The target was a fluoroacetyl-CoA-specific thioesterase-like domain-containing protein from Vagococcus, possibly represented here by a single domain. The site lay mostly on its strands and neighbouring loops, where small hydrophobic patches sat among charged side chains.

Target sequence: MYEKEFLVMDTMTAKVMGSGDLPVLATPSLIAAVEETCRDFMKQRLSQEQTSVGVSISCQHLHPTGIGQSFVVKIIEKKFEKRKSEYIFEVADKRTKIAEGTHIRVIVNRQRFMKNLEN

The binder was an antibody Fv, numbered here sequentially along each chain.

Starting design: VH: EVQLVESGGGVVQPGRSLRLSCAASGFTFSDRIMHWVRQAPGKGPEWVAVIGHDNNNKHSADSVKGRFTISRDNSFNTLYLQMNSLGPEDTAVYYCARQSFTFSGSSVRRYLDFWGQGTLVTVSS VL: QSVLTQPPSVSGAPGQRVTISCTGSSSNIGAGEYVHWYQQLPGRAPKLLIFDNNYRPSGVPDRFSGSKSGTSASLAITGLQTEDEAYYYCQSFDVSSGGQVFGGGTKVTVL

All structures were predicted, and every verdict on binding was computed from their interfaces rather than measured.

At the start, CDR-H1 and CDR-H2 covered the target's N-terminal stretch from K4 to M9. CDR-H3 reached across target V72 to the segment from A92 to K97, while the light chain met target G68, Q69, K94 and R95. Each trial made one edit to the best design so far and was judged against it.

Trial 1 introduced light-chain G98Y in CDR-L3, and the design was predicted to bind more tightly. The glycine had only grazed target I67 and G68, whereas the tyrosine lay against I67, probably helping by covering that hydrophobic side chain. Elsewhere, heavy-chain R110 came to rest against target K94, and light-chain E33 gained a hydrogen bond to target Q69. The edit was carried forward.

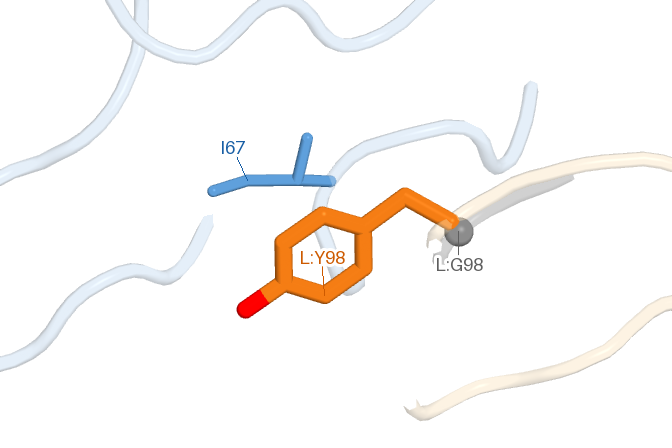
Light-chain G98Y beside target I67, with the old residue in gray, the new side chain in orange and the target in blue. Here and below, any dashes link polar atoms that lie close in one sampled model; only those that persist from model to model count as bonds in the text.

In trial 2, light-chain E33L in CDR-L1 was expected to reduce affinity sharply. The glutamate had hydrogen-bonded to target Q69 and formed a salt bridge with target K94. Leucine can do neither, a plausible reason for the loss, although the variant could not be placed reliably enough to read its contacts. Glutamate stayed.

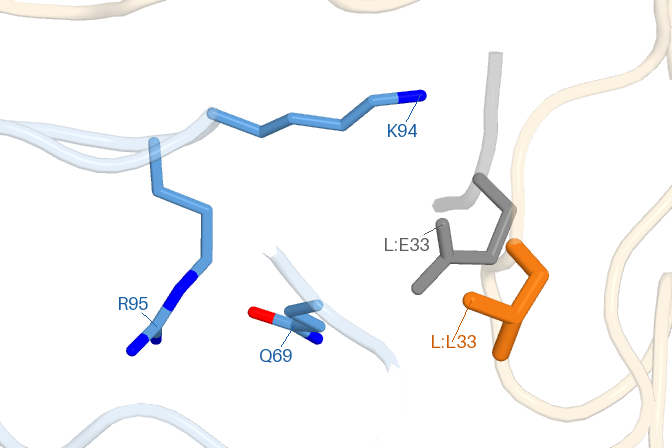
Light-chain E33L with target Q69, K94 and R95.

Heavy-chain V108L, in CDR-H3, was trial 3 and was predicted to bind more weakly. Valine had sat on target V72 and A92, with a backbone-to-backbone hydrogen bond to target D93. Leucine preserved that bond and contacted target F71, V72 and D93, but left A92. The compact, beta-branched valine may simply have fitted these strands better, and it was retained.

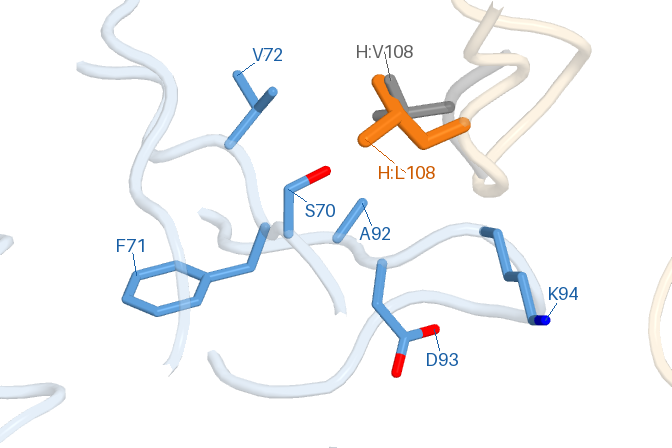
Heavy-chain V108L among target F71, V72, A92 and D93.

Trial 4, heavy-chain H53Y in CDR-H2, lowered the expected affinity and was discarded. Histidine had leaned on target K4 and hydrogen-bonded to the backbone of target E5. Tyrosine exchanged these for contact with target F6, and heavy-chain R110 lost its packing against target K94. The longer ring presumably could not present a polar atom where the strand's backbone needed one.

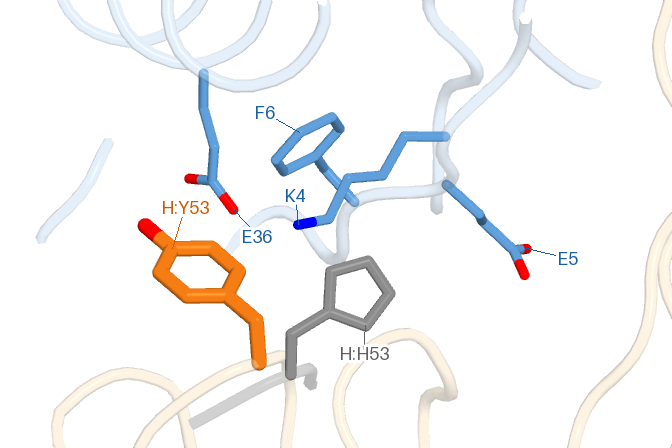
Heavy-chain H53Y alongside target K4, E5 and F6.

With heavy-chain F103I in trial 5, the design was predicted to bind more weakly. This CDR-H3 phenylalanine had spanned target E3, V72 and K74, while isoleucine reached only E3. A broad ring can cover both a valine and the aliphatic stems of charged residues, so reach and shape seemed to matter beyond hydrophobicity alone. Phenylalanine was kept.

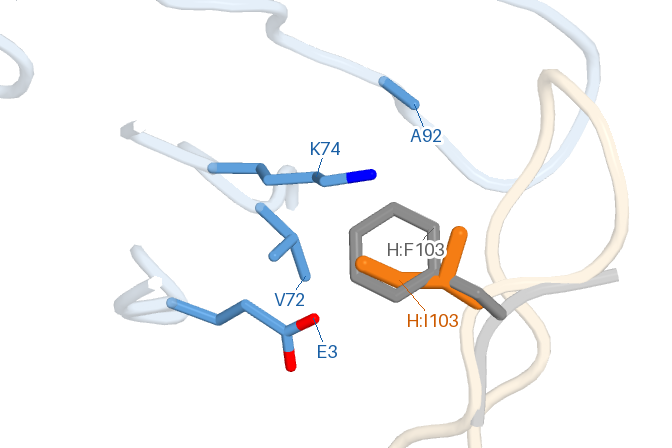
Heavy-chain F103I with target E3, V72 and K74.

Trial 6 tested light-chain E33W, which was predicted to bind far more weakly and was dropped. No dependable pose emerged, so the tryptophan's contacts were unknown. Its bulky, uncharged ring was probably a poor substitute for a carboxylate that had engaged both target Q69 and K94.

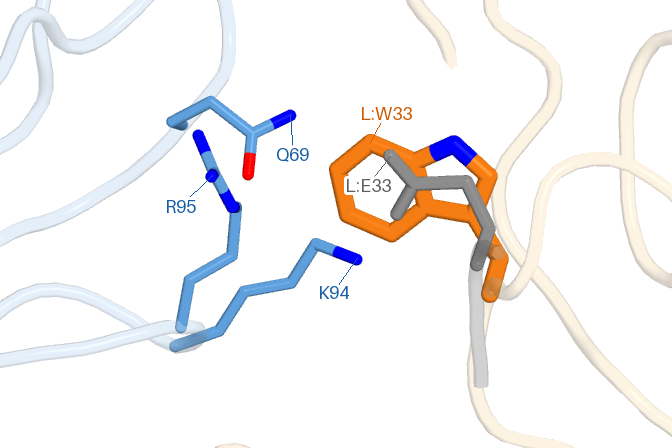
Light-chain E33W near target Q69, K94 and R95.

In trial 7, heavy-chain G52L in CDR-H2 brought a large fall in expected affinity. The glycine had just brushed target L7, and the leucine variant's placement was too uncertain for contacts to explain the result. There may have been no room for a side chain, or the loop may have needed glycine's backbone freedom. Glycine remained.

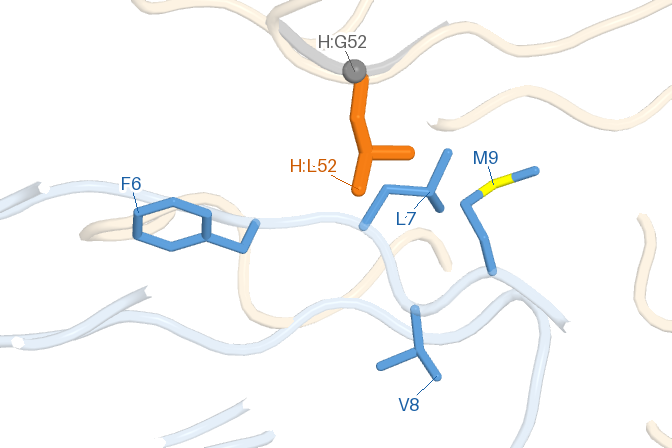
Heavy-chain G52L, with the variant overlaid on the earlier design's pose beside target F6, L7, V8 and M9.

Light-chain E33S, in trial 8, was expected to reduce affinity greatly and was set aside. Serine made only glancing contact with target K94, with neither the salt bridge nor the hydrogen bond to target Q69. Since a small polar residue also fared badly, bulk and hydrophobicity alone seemed unlikely to explain the earlier losses here.

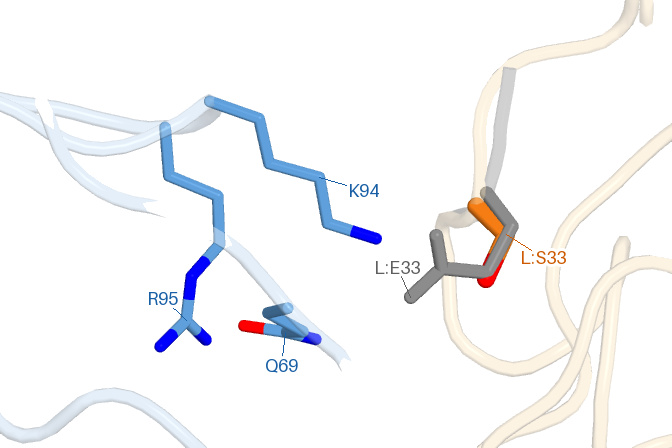
Light-chain E33S shown with target Q69, K94 and R95.

Trial 9 made light-chain E33Q, and predicted binding was weaker. Glutamine has nearly glutamate's shape but no charge, and it merely skimmed target Q69 and K94. Heavy-chain Q99 also lost a hydrogen bond to target S70, and heavy-chain R110 its packing against target K94. The penalty was milder than for leucine, tryptophan or serine, suggesting that shape and polarity counted for something but the full interaction needed the charge. Glutamate was again retained.

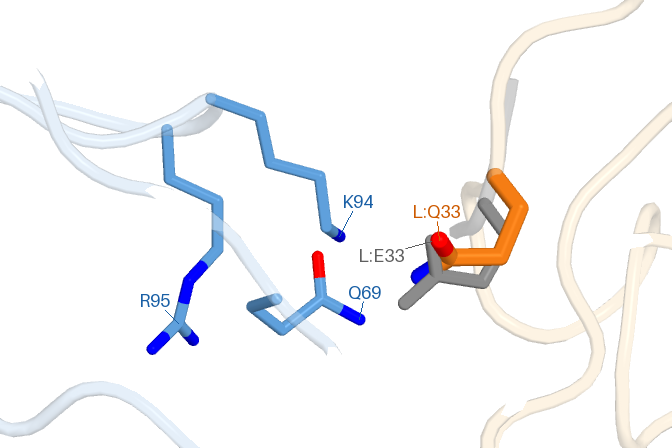
Light-chain E33Q next to target Q69, K94 and R95.

In trial 10, heavy-chain R110L in CDR-H3 was expected to enhance affinity. Arginine had hydrogen-bonded to target S70 and lain against target K94, bringing like charges together. Leucine simply rested on S70, and relief of that repulsion may have outweighed the lost bond.

The surroundings shifted too. Heavy-chain I33 gained a backbone hydrogen bond to target E5 as heavy-chain Q99 lost its bond to that residue, and heavy-chain S107 and V108 gained packing against target T96 and D93, respectively. The edit joined light-chain G98Y in the best design so far.

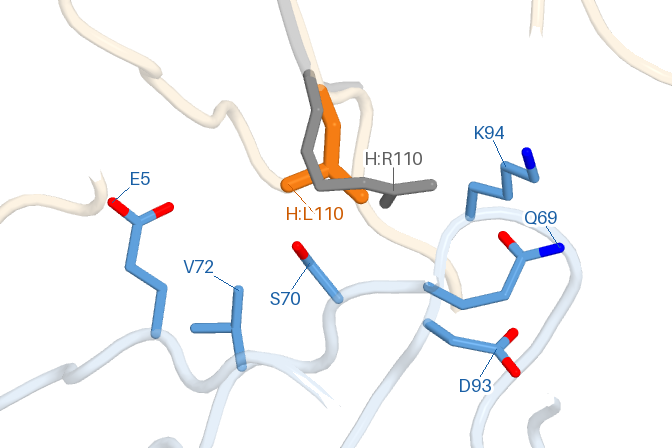
Heavy-chain R110L with target E5, S70, D93 and K94.

Heavy-chain S107Q, trial 11, left predicted binding about the same. Serine at this CDR-H3 position had nestled against target R95 and T96, whereas glutamine hydrogen-bonded to the backbone of target K94. Trading packing for a hydrogen bond appeared to be an even exchange, and the edit was not kept.

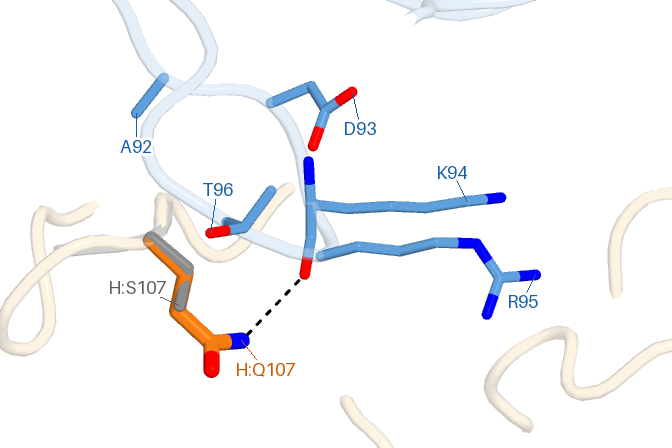
Heavy-chain S107Q beside target K94, R95 and T96.

Trial 12, light-chain Y34L in CDR-L1, made no appreciable difference to expected affinity. Tyrosine's hydrogen bond to the backbone of target K94 gave way to leucine's packing against the same residue. Lysine's long hydrocarbon stem can accommodate a nonpolar neighbour, which perhaps made up for the bond. Tyrosine stayed.

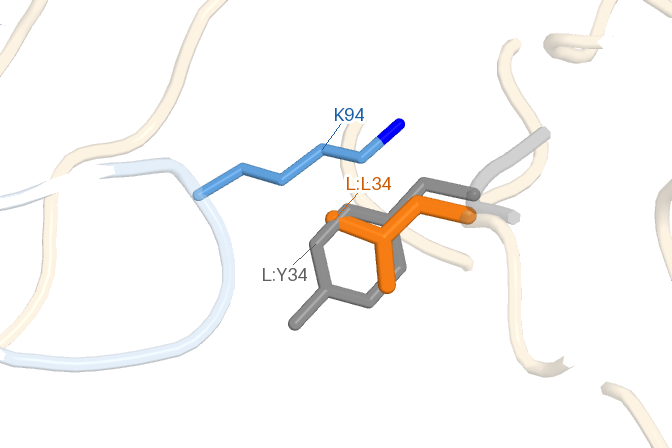
Light-chain Y34L next to target K94.

Trial 13 introduced heavy-chain S107R, and the variant was predicted to bind more tightly. Arginine kept serine's contacts with target R95 and T96, and it both lay along target K94 and hydrogen-bonded to its backbone. It thus combined what serine and glutamine had offered separately, apparently enough to offset placing a positive charge near a basic loop. This became the best design so far.

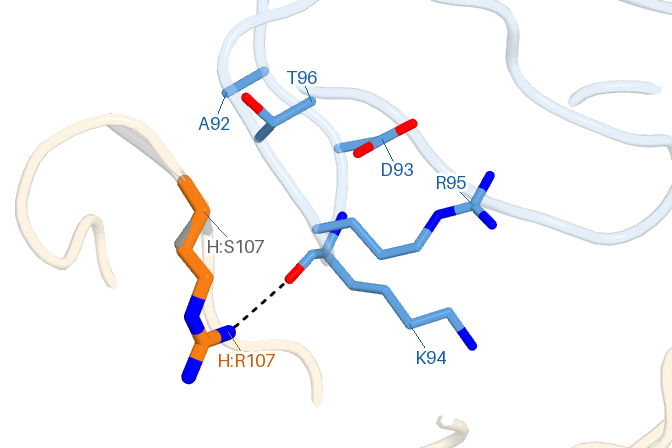
Heavy-chain S107R alongside target K94, R95 and T96.

In trial 14, light-chain F93E in CDR-L3 was expected to reduce affinity. Phenylalanine had covered target G68 and Q69. Glutamate instead formed a salt bridge with target K94, and another appeared between heavy-chain R32 and target E5. However, light-chain E33 lost its hydrogen bond to target Q69, while heavy-chain L110 and light-chain Y34 lost the packing they had by then made against target K94. The new charge pairs seemingly could not repay these losses, and the edit was dropped.

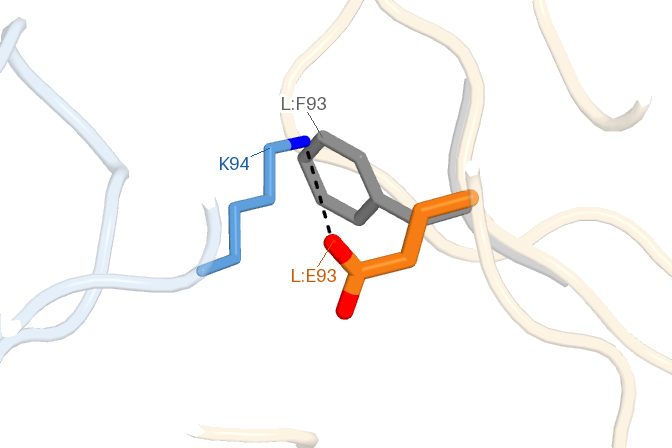
Light-chain F93E near target K94, with the old binder overlaid on the new pose.

With light-chain F93L in trial 15, predicted binding weakened. Leucine gave up the ring's packing against target G68 and Q69 and made only marginal contact with target Q69 and K94. The same contacts of light-chain E33, light-chain Y34 and heavy-chain L110 disappeared. That shared pattern suggested that the ring, which was retained, helped organize its neighbours as well as covering the target.

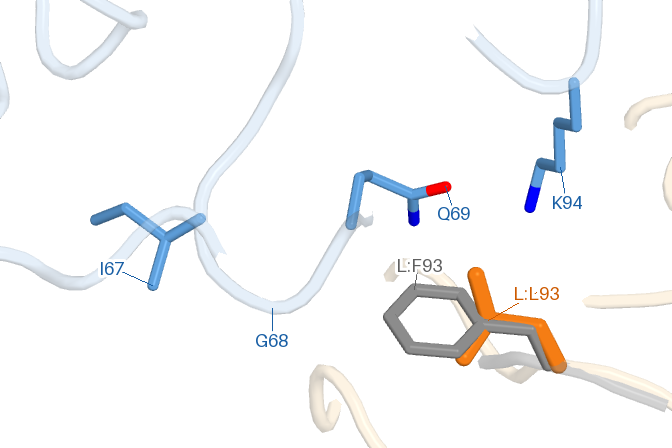
Light-chain F93L with target I67, G68, Q69 and K94.

Heavy-chain R107E, in trial 16, was predicted to bind more weakly. Arginine's hydrogen bond and packing were replaced by faint contacts along target A92 to T96. Heavy-chain L110 and light-chain Y34 lost their packing against target K94, although heavy-chain H59 gained contact with target M9. An acid might have seemed suited to this basic loop, but reach and hydrogen-bond donation probably mattered more here. Arginine stayed.

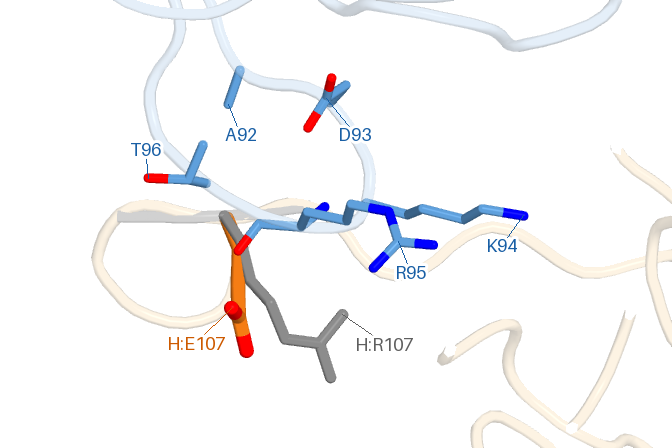
Heavy-chain R107E with target A92, D93, K94, R95 and T96.

The best design overall came from trial 13 and carried light-chain G98Y, heavy-chain R110L and heavy-chain S107R. It was predicted to bind far more tightly than the starting design, and its interface was modelled with confidence.

Final design: VH: EVQLVESGGGVVQPGRSLRLSCAASGFTFSDRIMHWVRQAPGKGPEWVAVIGHDNNNKHSADSVKGRFTISRDNSFNTLYLQMNSLGPEDTAVYYCARQSFTFSGSRVRLYLDFWGQGTLVTVSS VL: QSVLTQPPSVSGAPGQRVTISCTGSSSNIGAGEYVHWYQQLPGRAPKLLIFDNNYRPSGVPDRFSGSKSGTSASLAITGLQTEDEAYYYCQSFDVSSYGQVFGGGTKVTVL

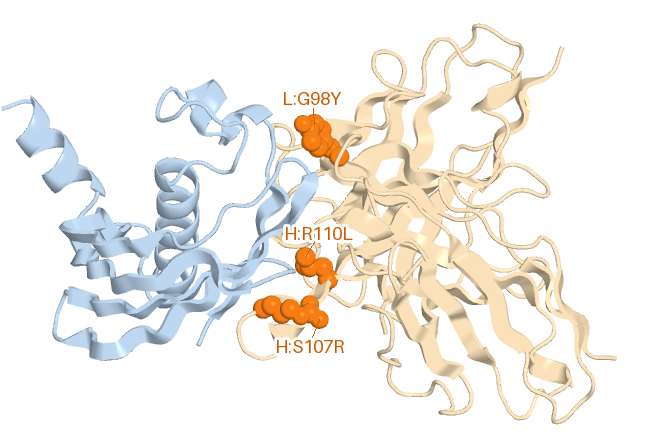
The whole final complex, with the target in pale blue, the binder in pale orange and the side chains that differ from the start as orange spheres.

Around target K94, the predictions favored a particular chemistry at each position. They called for glutamate at light-chain 33 to engage target K94 and Q69, neutral leucine over arginine at heavy-chain 110, and arginine at heavy-chain 107 to follow the loop and bond to its backbone. Light-chain 34 tolerated either tyrosine or leucine.

Elsewhere they favored aromatic rings at light-chain 98 over target I67, at light-chain 93 over target G68 and Q69, and at heavy-chain 103 across target E3, V72 and K74. Heavy-chain G52, H53 and V108 were each preferred to the larger residue tried. Heavy-chain I33, V50, N57, Q99, F101 and S106 also formed part of the modelled interface but went untested. On these predictions, the changes to avoid were removing the charge at light-chain 33, trading the tested phenylalanines for smaller side chains, enlarging heavy-chain 52, 53 or 108, and adding acids at the expense of packing merely because the nearby target loop was basic.